Biochemist: The target is an isochorismatase-like domain-containing protein from bacteria.

Target sequence: MQRPLIVVDVQRGNITEYNRFIPGGIASIVKAQLFDPIIFTRYVNTPDSPARRLLESKFMTEVGEAGMAPEISEVMGNVPPLTEYGTVNLGENWGARRYLITKNIYTAFTPDLEELLSQLELDNTGLYIVGADTETSVLKTAVDCFERGIEPIVFSQFCGSHRGLGYHEKAIDILKELIGESRVIKDYMPLRQRWERAKKG

Starting nanobody, numbered sequentially along the chain: QVQLVESGGGLVQAGGSLRLSCTASGRTFSILAMAWFRQAPGKEREFLATVKWEDGRTYYMDSVKGRFTISRDKGKNTVYLQMDSLKPEDTAVYYCTAFTEGEGFQIYWGQGTQVTVSS

In silico complex, binder last:
């Protein structure tokens, strides 16, 4: 049985003290070899992006911000340069076909992803979602799955916000209403709690 | 709900061995795989090894390959981690993880067991 996984925007610029557990956690579940395919997404703030035009934001314009978190790069292998758009086939590894989609909007549901899911015959199956930030790209991606009749399954313990736990928790509450509580998989104890204790010590 | 209980941790001298166990129990579920992770103070959690439940295929991180052996007993819903040639840098809390299928895919974690390797 295939378990498609989308790893949303786990990039250097959106990993802070508040969500630094995410890259290692996500890499660990990739290495467990239970997901196939694995679709990584990458936000690159291009000159024509809504963020440039409407927010005047220059966040995610350079490799120091838009580059993938190191643990994610490890499970991706050769990471294409930021100028490479569209769908990139990363080959097979970790028991999975692996792809990268570069975008300049919140949602992973660009025409590239829709085409990829159709080609892989995954446009009518469940889609597992992890990544950052919970309140923006993860939220929008999950809702876009929902509105396309694709079941979104969000692992809250592998999502986080660079802005903090409060932002993450509000987004999780909203997601439970929007896609159904059973599709937001709870933290089963120790990842977040142990990381938070280690951070303080 | 699935409960995971680890055991077998403790204090051991460098070069020594320990065997960890983790038993999954609870209501209706199918185990797809089990895995071992560890976390040292101030560090991020580290994946170590996994075993696919049905066919027993294993995967190891390079840092432990050749020293650690993961295995399972399907009849007991138990995964093991045999740790040999232990080094002080292996000191951490060790967690088992179960990847299950029931009312959908779920990931469960144990409470952890402390392993301390002295010089």
């Amino acid at each position: 049985m295939q378990r498609p996984l989308i790893v949303v925007d786990v990039q250097r610029g959106n990993i802070t003290e508040y969500n630094r557990f995410i890259p290692g956690g996500i890499a660990s579940i990739v290495k467990a070899q239970l997901f196939d395919p694995i679709i990584f997404t990458r936000y690159v703030n291009t000159p024509d992006s809504p963020a440039r035009r409407l927010l005047e934001s220059k966040f995610m314009t350079e490799v120091g911000e838009a580059g993938m978190a190191p643990e994610i790069s490890e499970v991706m292998g050769n990471v294409p340069p930021l100028t490479e758009y569209g769908t990139v086939n990363l080959g097979e590894n970790w028991g999975a076909r692996r792809y990268l989609i570069t975008k300049n909007i919140y949602t992973a549901f660009t025409p590239d992803l829709e085409e990829l899911l159709s080609q892989l015959e995954l446009d009518n199956t469940g889609l597992y979602i992890v990544g950052a930030d919970t309140e923006t790209s993860v939220l929008k991606t999950a809702v876009d799955c929902f509105e396309r009749g694709i079941e979104p399954i969000v692992f809250s313990q592998f999502c986080g916000s660079h802005r903090g736990l409060g932002y993450h928790e509000k987004a999780i509450d909203i997601l439970k209403e929007l896609i159904g509580e059973s599709r937001v998989i709870k933290d089963y104890m120790p990842l977040r709690q142990r990381w938070e204790r280690a951070k303080k010590g | 709900q699935v409960q995971l209980v680890e055991s077998g941790g403790g204090l051991v001298q460098a070069g020594g061995s320990l065997r960890l166990s983790c038993t999954a129990s609870g209501r209706t579920f199918s185990i797809l795989a089990m895995a071992w992770f560890r976390q040292a103070p101030g560090k991020e959690r580290e994946f170590l090894a996994t075993v696919k439940w049905e066919d027993g295929r294993t995967y190891y991180m390079d840092s432990v390959k050749g020293r650690f052996t993961i295995s399972r007993d399907k009849g007991k819903n138990t995964v093991y981690l045999q740790m040999d040639s232990l080094k002080p840098e292996d000191t951490a809390v060790y967690y088992c993880t179960a990847f299950t299928e029931g009312e959908g895919f779920q990931i469960y974690w144990g409470q952890g067991t402390q392993v301390t390797v002295s010089s």

Structural biologist: All the structures and outcomes here are model predictions, untested by experiment.

Biochemist: What does Y108F do to the nanobody?

Structural biologist: Tyr108, in CDR3, rests against the target's Tyr188. Computed binding stays about level, so the starting design remains the parent, the best design so far. Phenylalanine keeps the contact, suggesting that the hydroxyl adds little.

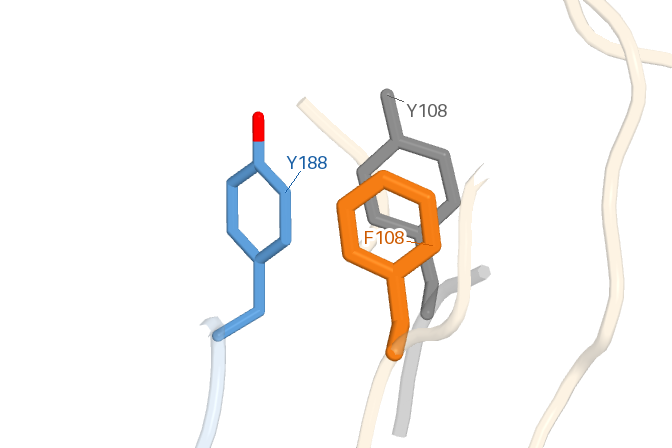
Y108F beside the target's Tyr188, with the old side chain gray, the new one orange and target residues blue. Throughout, dashed lines are the polar contacts of just the one model drawn; the description keeps to bonds found in a majority of the models.

Biochemist: How about L32I+E101A+I107L?

Structural biologist: Leu32 in CDR1 grazes the target's Arg3 and Leu34. In CDR3, Glu101 forms a salt bridge with that arginine, and Ile107 lies against the target's Phe155 and Phe158. The mutant is inferior by the score and is dropped. It has no reliable pose; losing the salt bridge or reshaping either hydrophobic side chain could be responsible.

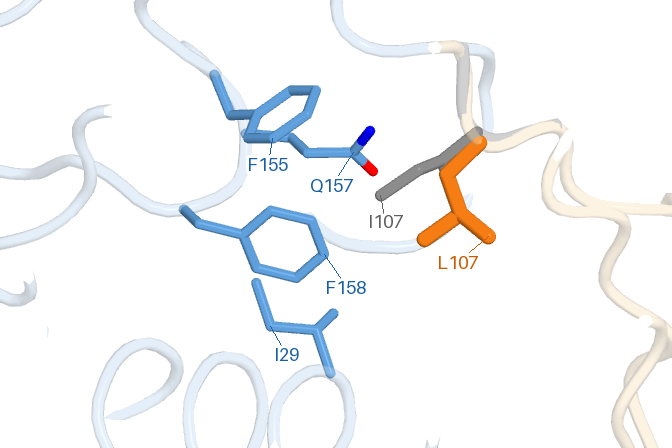
I107L, overlaid on the parent's pose, with the target's Ile29, Phe155, Gln157 and Phe158.

Biochemist: And Y59L, in CDR2?

Structural biologist: Tyr59 leans on the target's Trp94. The mutant is expected to bind about as well as the parent, which stays. Leucine touches Trp94 and also the target's Lys31, so an aromatic ring seems unnecessary here.

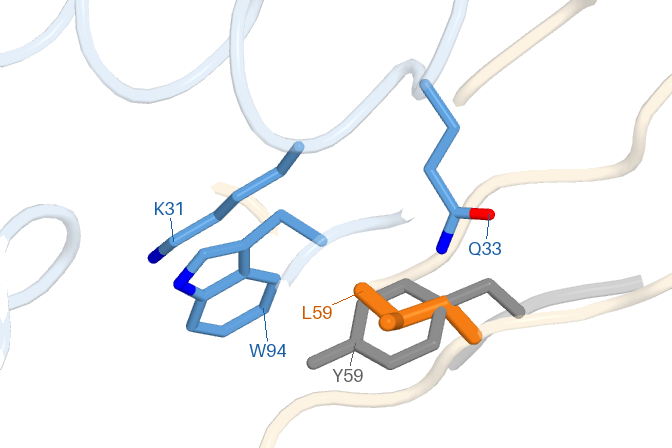
Y59L with the target's Lys31, Gln33 and Trp94.

Biochemist: What happens with Y59R+F99V+E101I?

Structural biologist: In the parent, Tyr59 meets the target's Trp94, Glu101 pairs with its Arg3, and Phe99 in CDR3 covers its Ala32 and Leu34. Computed binding goes down, and the mutant is set aside. No dependable pose emerges. Valine may leave a hollow, isoleucine cannot make the salt bridge, and arginine may sit badly near the target's Lys31, but these effects cannot be separated.

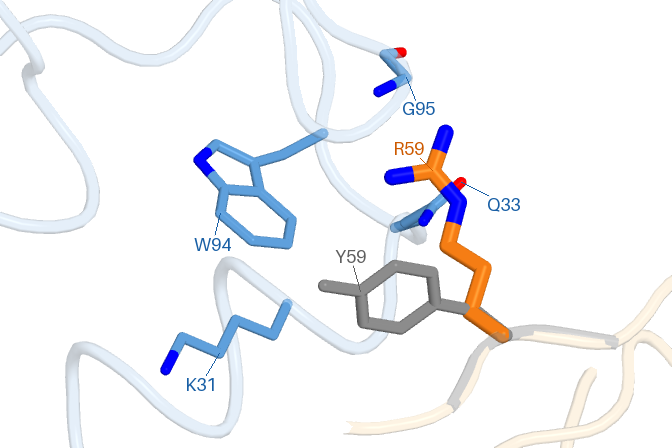
Y59R, overlaid on the parent's pose, with the target's Lys31, Gln33, Trp94 and Gly95.

Biochemist: What about F105I?

Structural biologist: Phe105 in CDR3 sits among the target's Arg3, Leu34, Phe35, Tyr128 and Phe155. By the score the mutant is roughly equal, and the parent is kept. Isoleucine retains these contacts except Leu34, while the binder's Leu32 settles against Arg3 and its Phe99 reaches the target's Ile29. This largely hydrophobic pocket apparently accepts an aliphatic side chain.

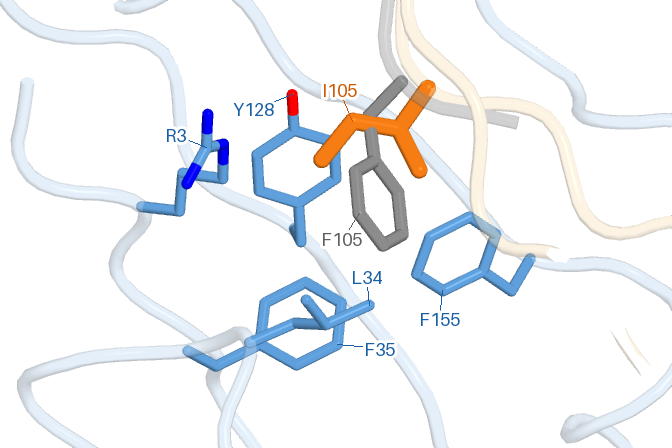
F105I among the target's Arg3, Leu34, Phe35, Tyr128 and Phe155.

Biochemist: How does Y59Q fare?

Structural biologist: It replaces the tyrosine resting on the target's Trp94. Computed binding hardly moves, so the parent stands. Glutamine touches the target's Gln33 instead, and the binder's Ile107 slips off the target's Phe155. The Trp94 contact looks dispensable.

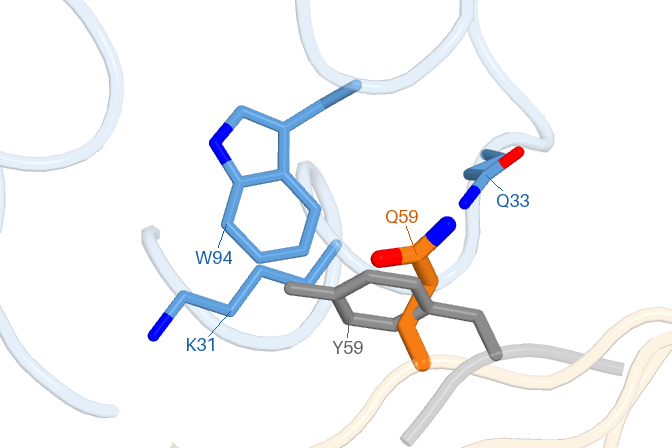
Y59Q near the target's Lys31, Gln33 and Trp94.

Biochemist: And L32Q, in CDR1?

Structural biologist: The binder's Leu32 only brushes the target's Arg3 and Leu34. This mutant is expected to be a comparable binder and is not carried forward. Glutamine makes a hydrogen bond to Arg3, which may merely repay the cost of shedding water from both groups.

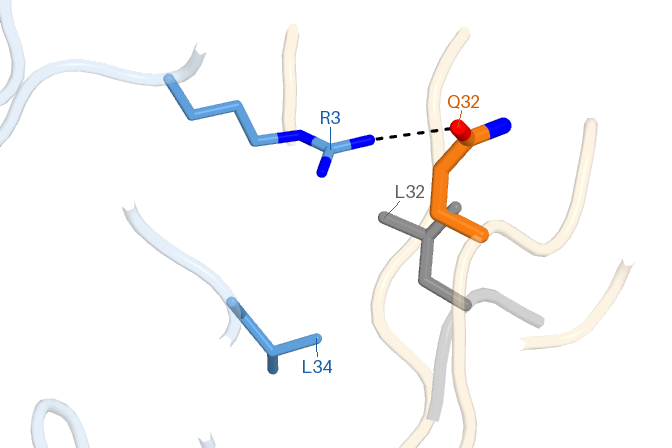
L32Q beside the target's Arg3 and Leu34.

Biochemist: What does F99L do?

Structural biologist: Phe99 lies over the target's Ala32, in a helix, and Leu34, in the following loop. The mutant is expected to be a weaker binder, so phenylalanine stays. The model finds no convincing pose with leucine. Being hydrophobic is seemingly not enough: the broad ring may be needed to cover this patch or support CDR3. That also fits the mutant carrying valine here.

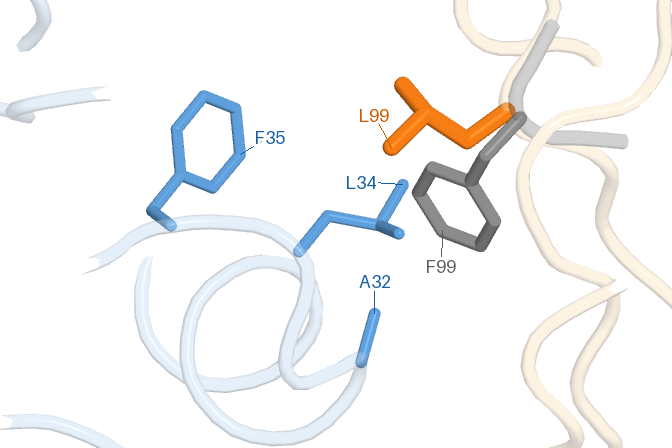
F99L with the target's Ala32, Leu34 and Phe35.

Biochemist: What about G104F?

Structural biologist: Gly104 in CDR3 has no lasting contact with the target. Computed binding goes up, and this mutant becomes the parent. The new ring lies against the target's Glu151, Ile153, Ser182 and Arg183. The binder's Phe105 gains a backbone hydrogen bond to the target's Tyr128, though Ile107 loses touch with the target's Phe155. The ring probably buries unused surface, including the nonpolar stems of charged side chains, and replacing glycine may also steady the loop.

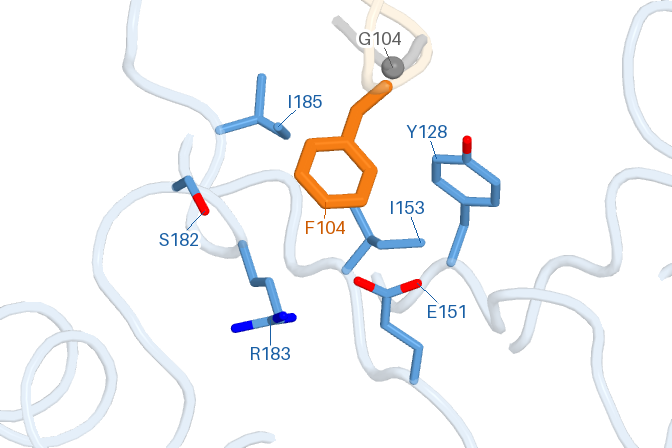
G104F with the target's Tyr128, Glu151, Ile153, Ser182, Arg183 and Ile185.

Biochemist: How does K52T+F105K+Y108L compare?

Structural biologist: Lys52 in CDR2 hydrogen-bonds to the backbone of the target's Gln33 and touches Gln33 and Leu34. Phe105 fills the pocket by the target's Phe35 and Tyr128, and Tyr108 rests on its Tyr188. The mutant is far inferior by the score and is discarded. It has no trustworthy pose. Burying lysine in a hydrophobic pocket beside the target's Arg3 is plausibly costly, and threonine may be too short to reach Gln33, but no change can be blamed individually.

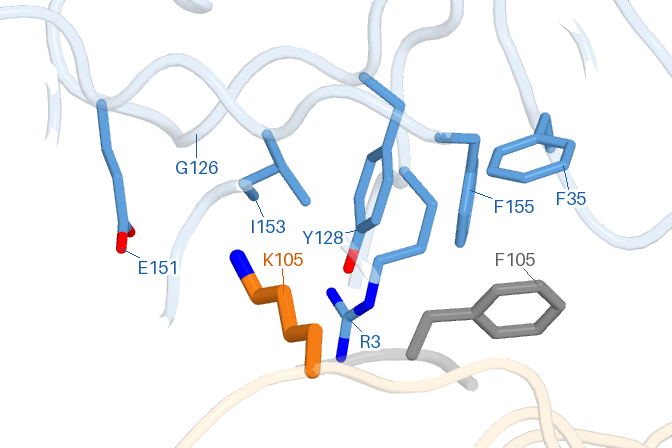
F105K with the target's Arg3, Phe35, Tyr128, Glu151, Ile153 and Phe155.

Biochemist: And F105L by itself?

Structural biologist: Phe105 contacts the target's Arg3, Leu34, Phe35, Tyr128 and Phe155, with its backbone bonded to Tyr128. The mutant is superior by the score and takes over as parent. Leucine keeps that bond and the packing on Leu34, Tyr128 and Phe155. The binder's Ile107 regains Phe155 and its Gln1 reaches the target's Tyr188, although Glu103 now approaches the target's like-charged Glu151. A smaller side chain may let the loop settle better alongside Phe104. Isoleucine made little difference here, but in a parent that still had Gly104.

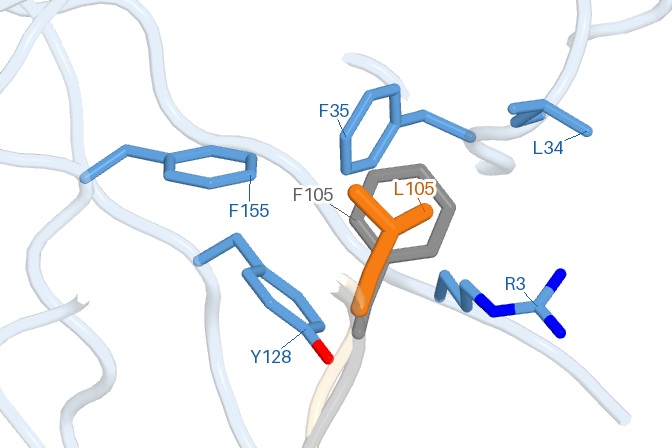
F105L among the target's Arg3, Leu34, Phe35, Tyr128 and Phe155.

Biochemist: What does Y108I do?

Structural biologist: Tyr108 still lies against the target's Tyr188. Computed binding is essentially unchanged, and the parent remains. Isoleucine also touches Tyr188, which gains a hydrogen bond from the binder's Gln106 and loses contact with its Gln1. This looks like an even trade.

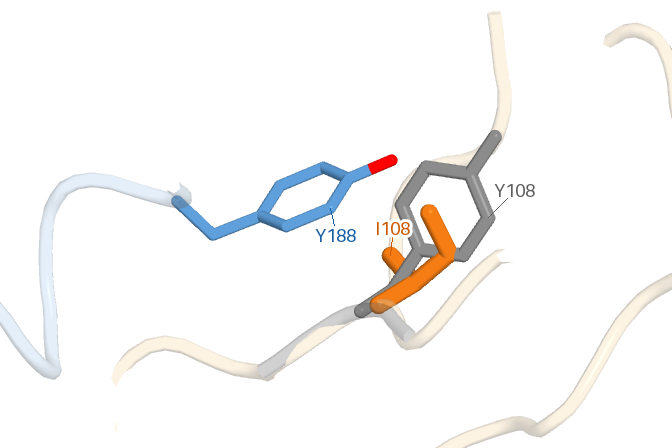
Y108I beside the target's Tyr188.

Biochemist: And Y108F in this parent?

Structural biologist: It again removes the hydroxyl from the ring touching the target's Tyr188. The two designs are about even by the score, so tyrosine stays. The contact survives, and the position seems content with various bulky hydrophobic side chains.

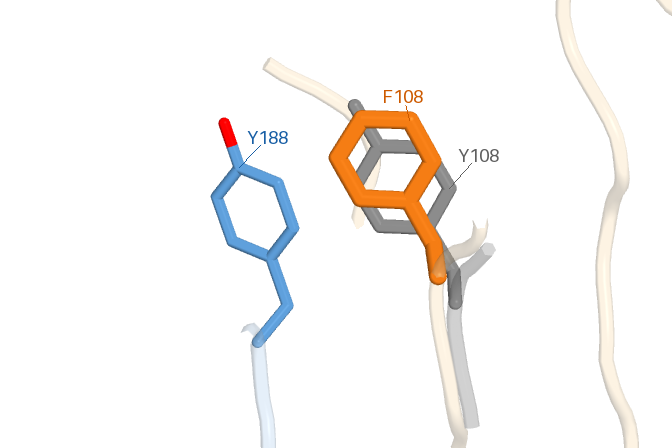
Y108F next to the target's Tyr188.

Biochemist: What about D55S+E103R+I107F?

Structural biologist: Asp55 in CDR2 makes no consistent target contact. In CDR3, Glu103 sits near the target's Glu151, and Ile107 touches its Phe155 and Phe158. The mutant is expected to be a much stronger binder and becomes the parent.

Ser55 makes no consistent contact either. Arg103 turns a likely repulsion into a salt bridge with Glu151, though it lies near the target's positive Arg183. Phe107 packs against the target's Phe155, Gln157 and Phe158 and forms a backbone hydrogen bond to Gln157. Elsewhere, the binder's Phe37 and Glu44 reach the target's Phe21, and Leu32 replaces the binder's Ala33 against the target's Leu34. Glu101 loses its salt bridge, and Leu105 leaves Phe155. The charge reversal and the larger ring are both plausible causes, but neither is tested alone.

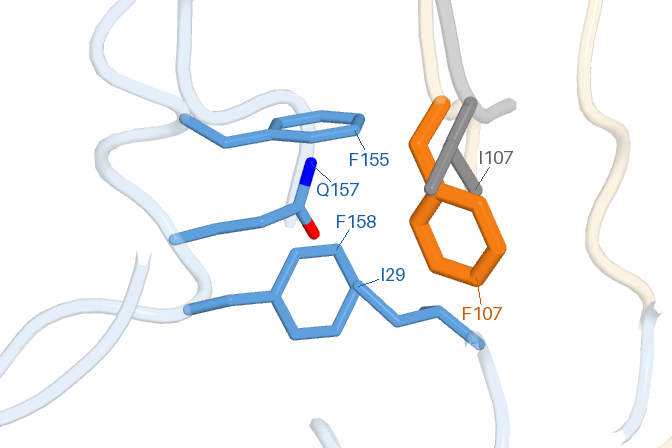
I107F with the target's Ile29, Phe155, Gln157 and Phe158.

Biochemist: How does L32V fare?

Structural biologist: The binder's Leu32 now rests on the target's Leu34. Computed binding goes down, so leucine is retained. Valine still touches Leu34, and Glu101 even recovers its salt bridge to the target's Arg3, so the contacts don't explain the drop. Branching next to the backbone may suit CDR1 poorly, which would fit glutamine being tolerated and the isoleucine-containing mutant falling behind.

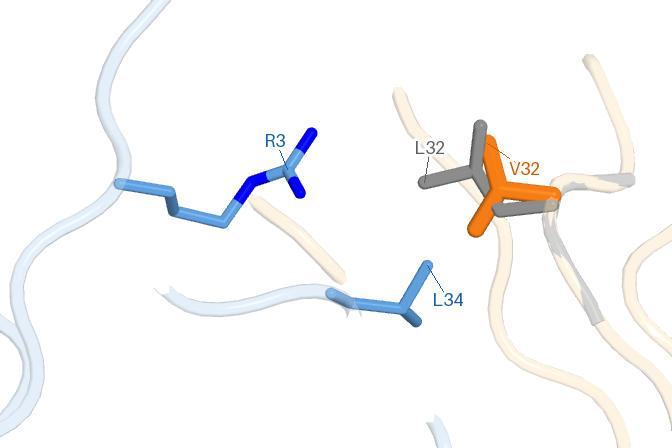
L32V beside the target's Arg3 and Leu34.

Biochemist: Which design is best overall?

Structural biologist: The one carrying D55S+E103R+G104F+F105L+I107F. It is far superior to the start by the score, with a confidently predicted interface.

Its sequence: QVQLVESGGGLVQAGGSLRLSCTASGRTFSILAMAWFRQAPGKEREFLATVKWESGRTYYMDSVKGRFTISRDKGKNTVYLQMDSLKPEDTAVYYCTAFTEGRFLQFYWGQGTQVTVSS

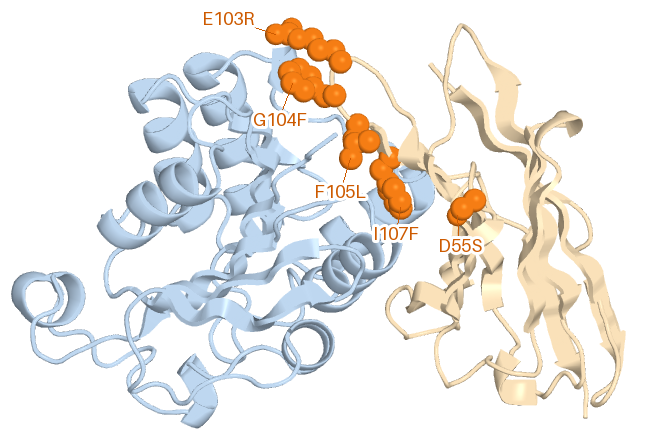
The final complex, with the target pale blue, the binder pale orange and side chains that differ from the start as orange spheres.

Biochemist: What does this target want from a binder?

Structural biologist: The predictions favor a largely hydrophobic CDR3. Phe99 covers the target's Ile29, Ala32, Leu34 and Phe155, Phe104 occupies the surface around its Ile153, and Leu105 fits by its Arg3, Phe35 and Tyr128. They also favor, as part of a joint change, arginine at 103 facing the target's Glu151 and phenylalanine at 107 against its Phe155 and Phe158.

The framework's Phe37, Arg45, Phe47 and Trp109 extend the interface over the target's Phe21, Ser28, Lys31 and the loop around Met189, though they are never varied. Binder positions 59 and 108 are forgiving. The predictions argue against shrinking Phe99 or putting valine at 32. More tentatively, they argue against a negative charge at 103, lysine at 105, and giving up Lys52's hydrogen bond to the target's backbone.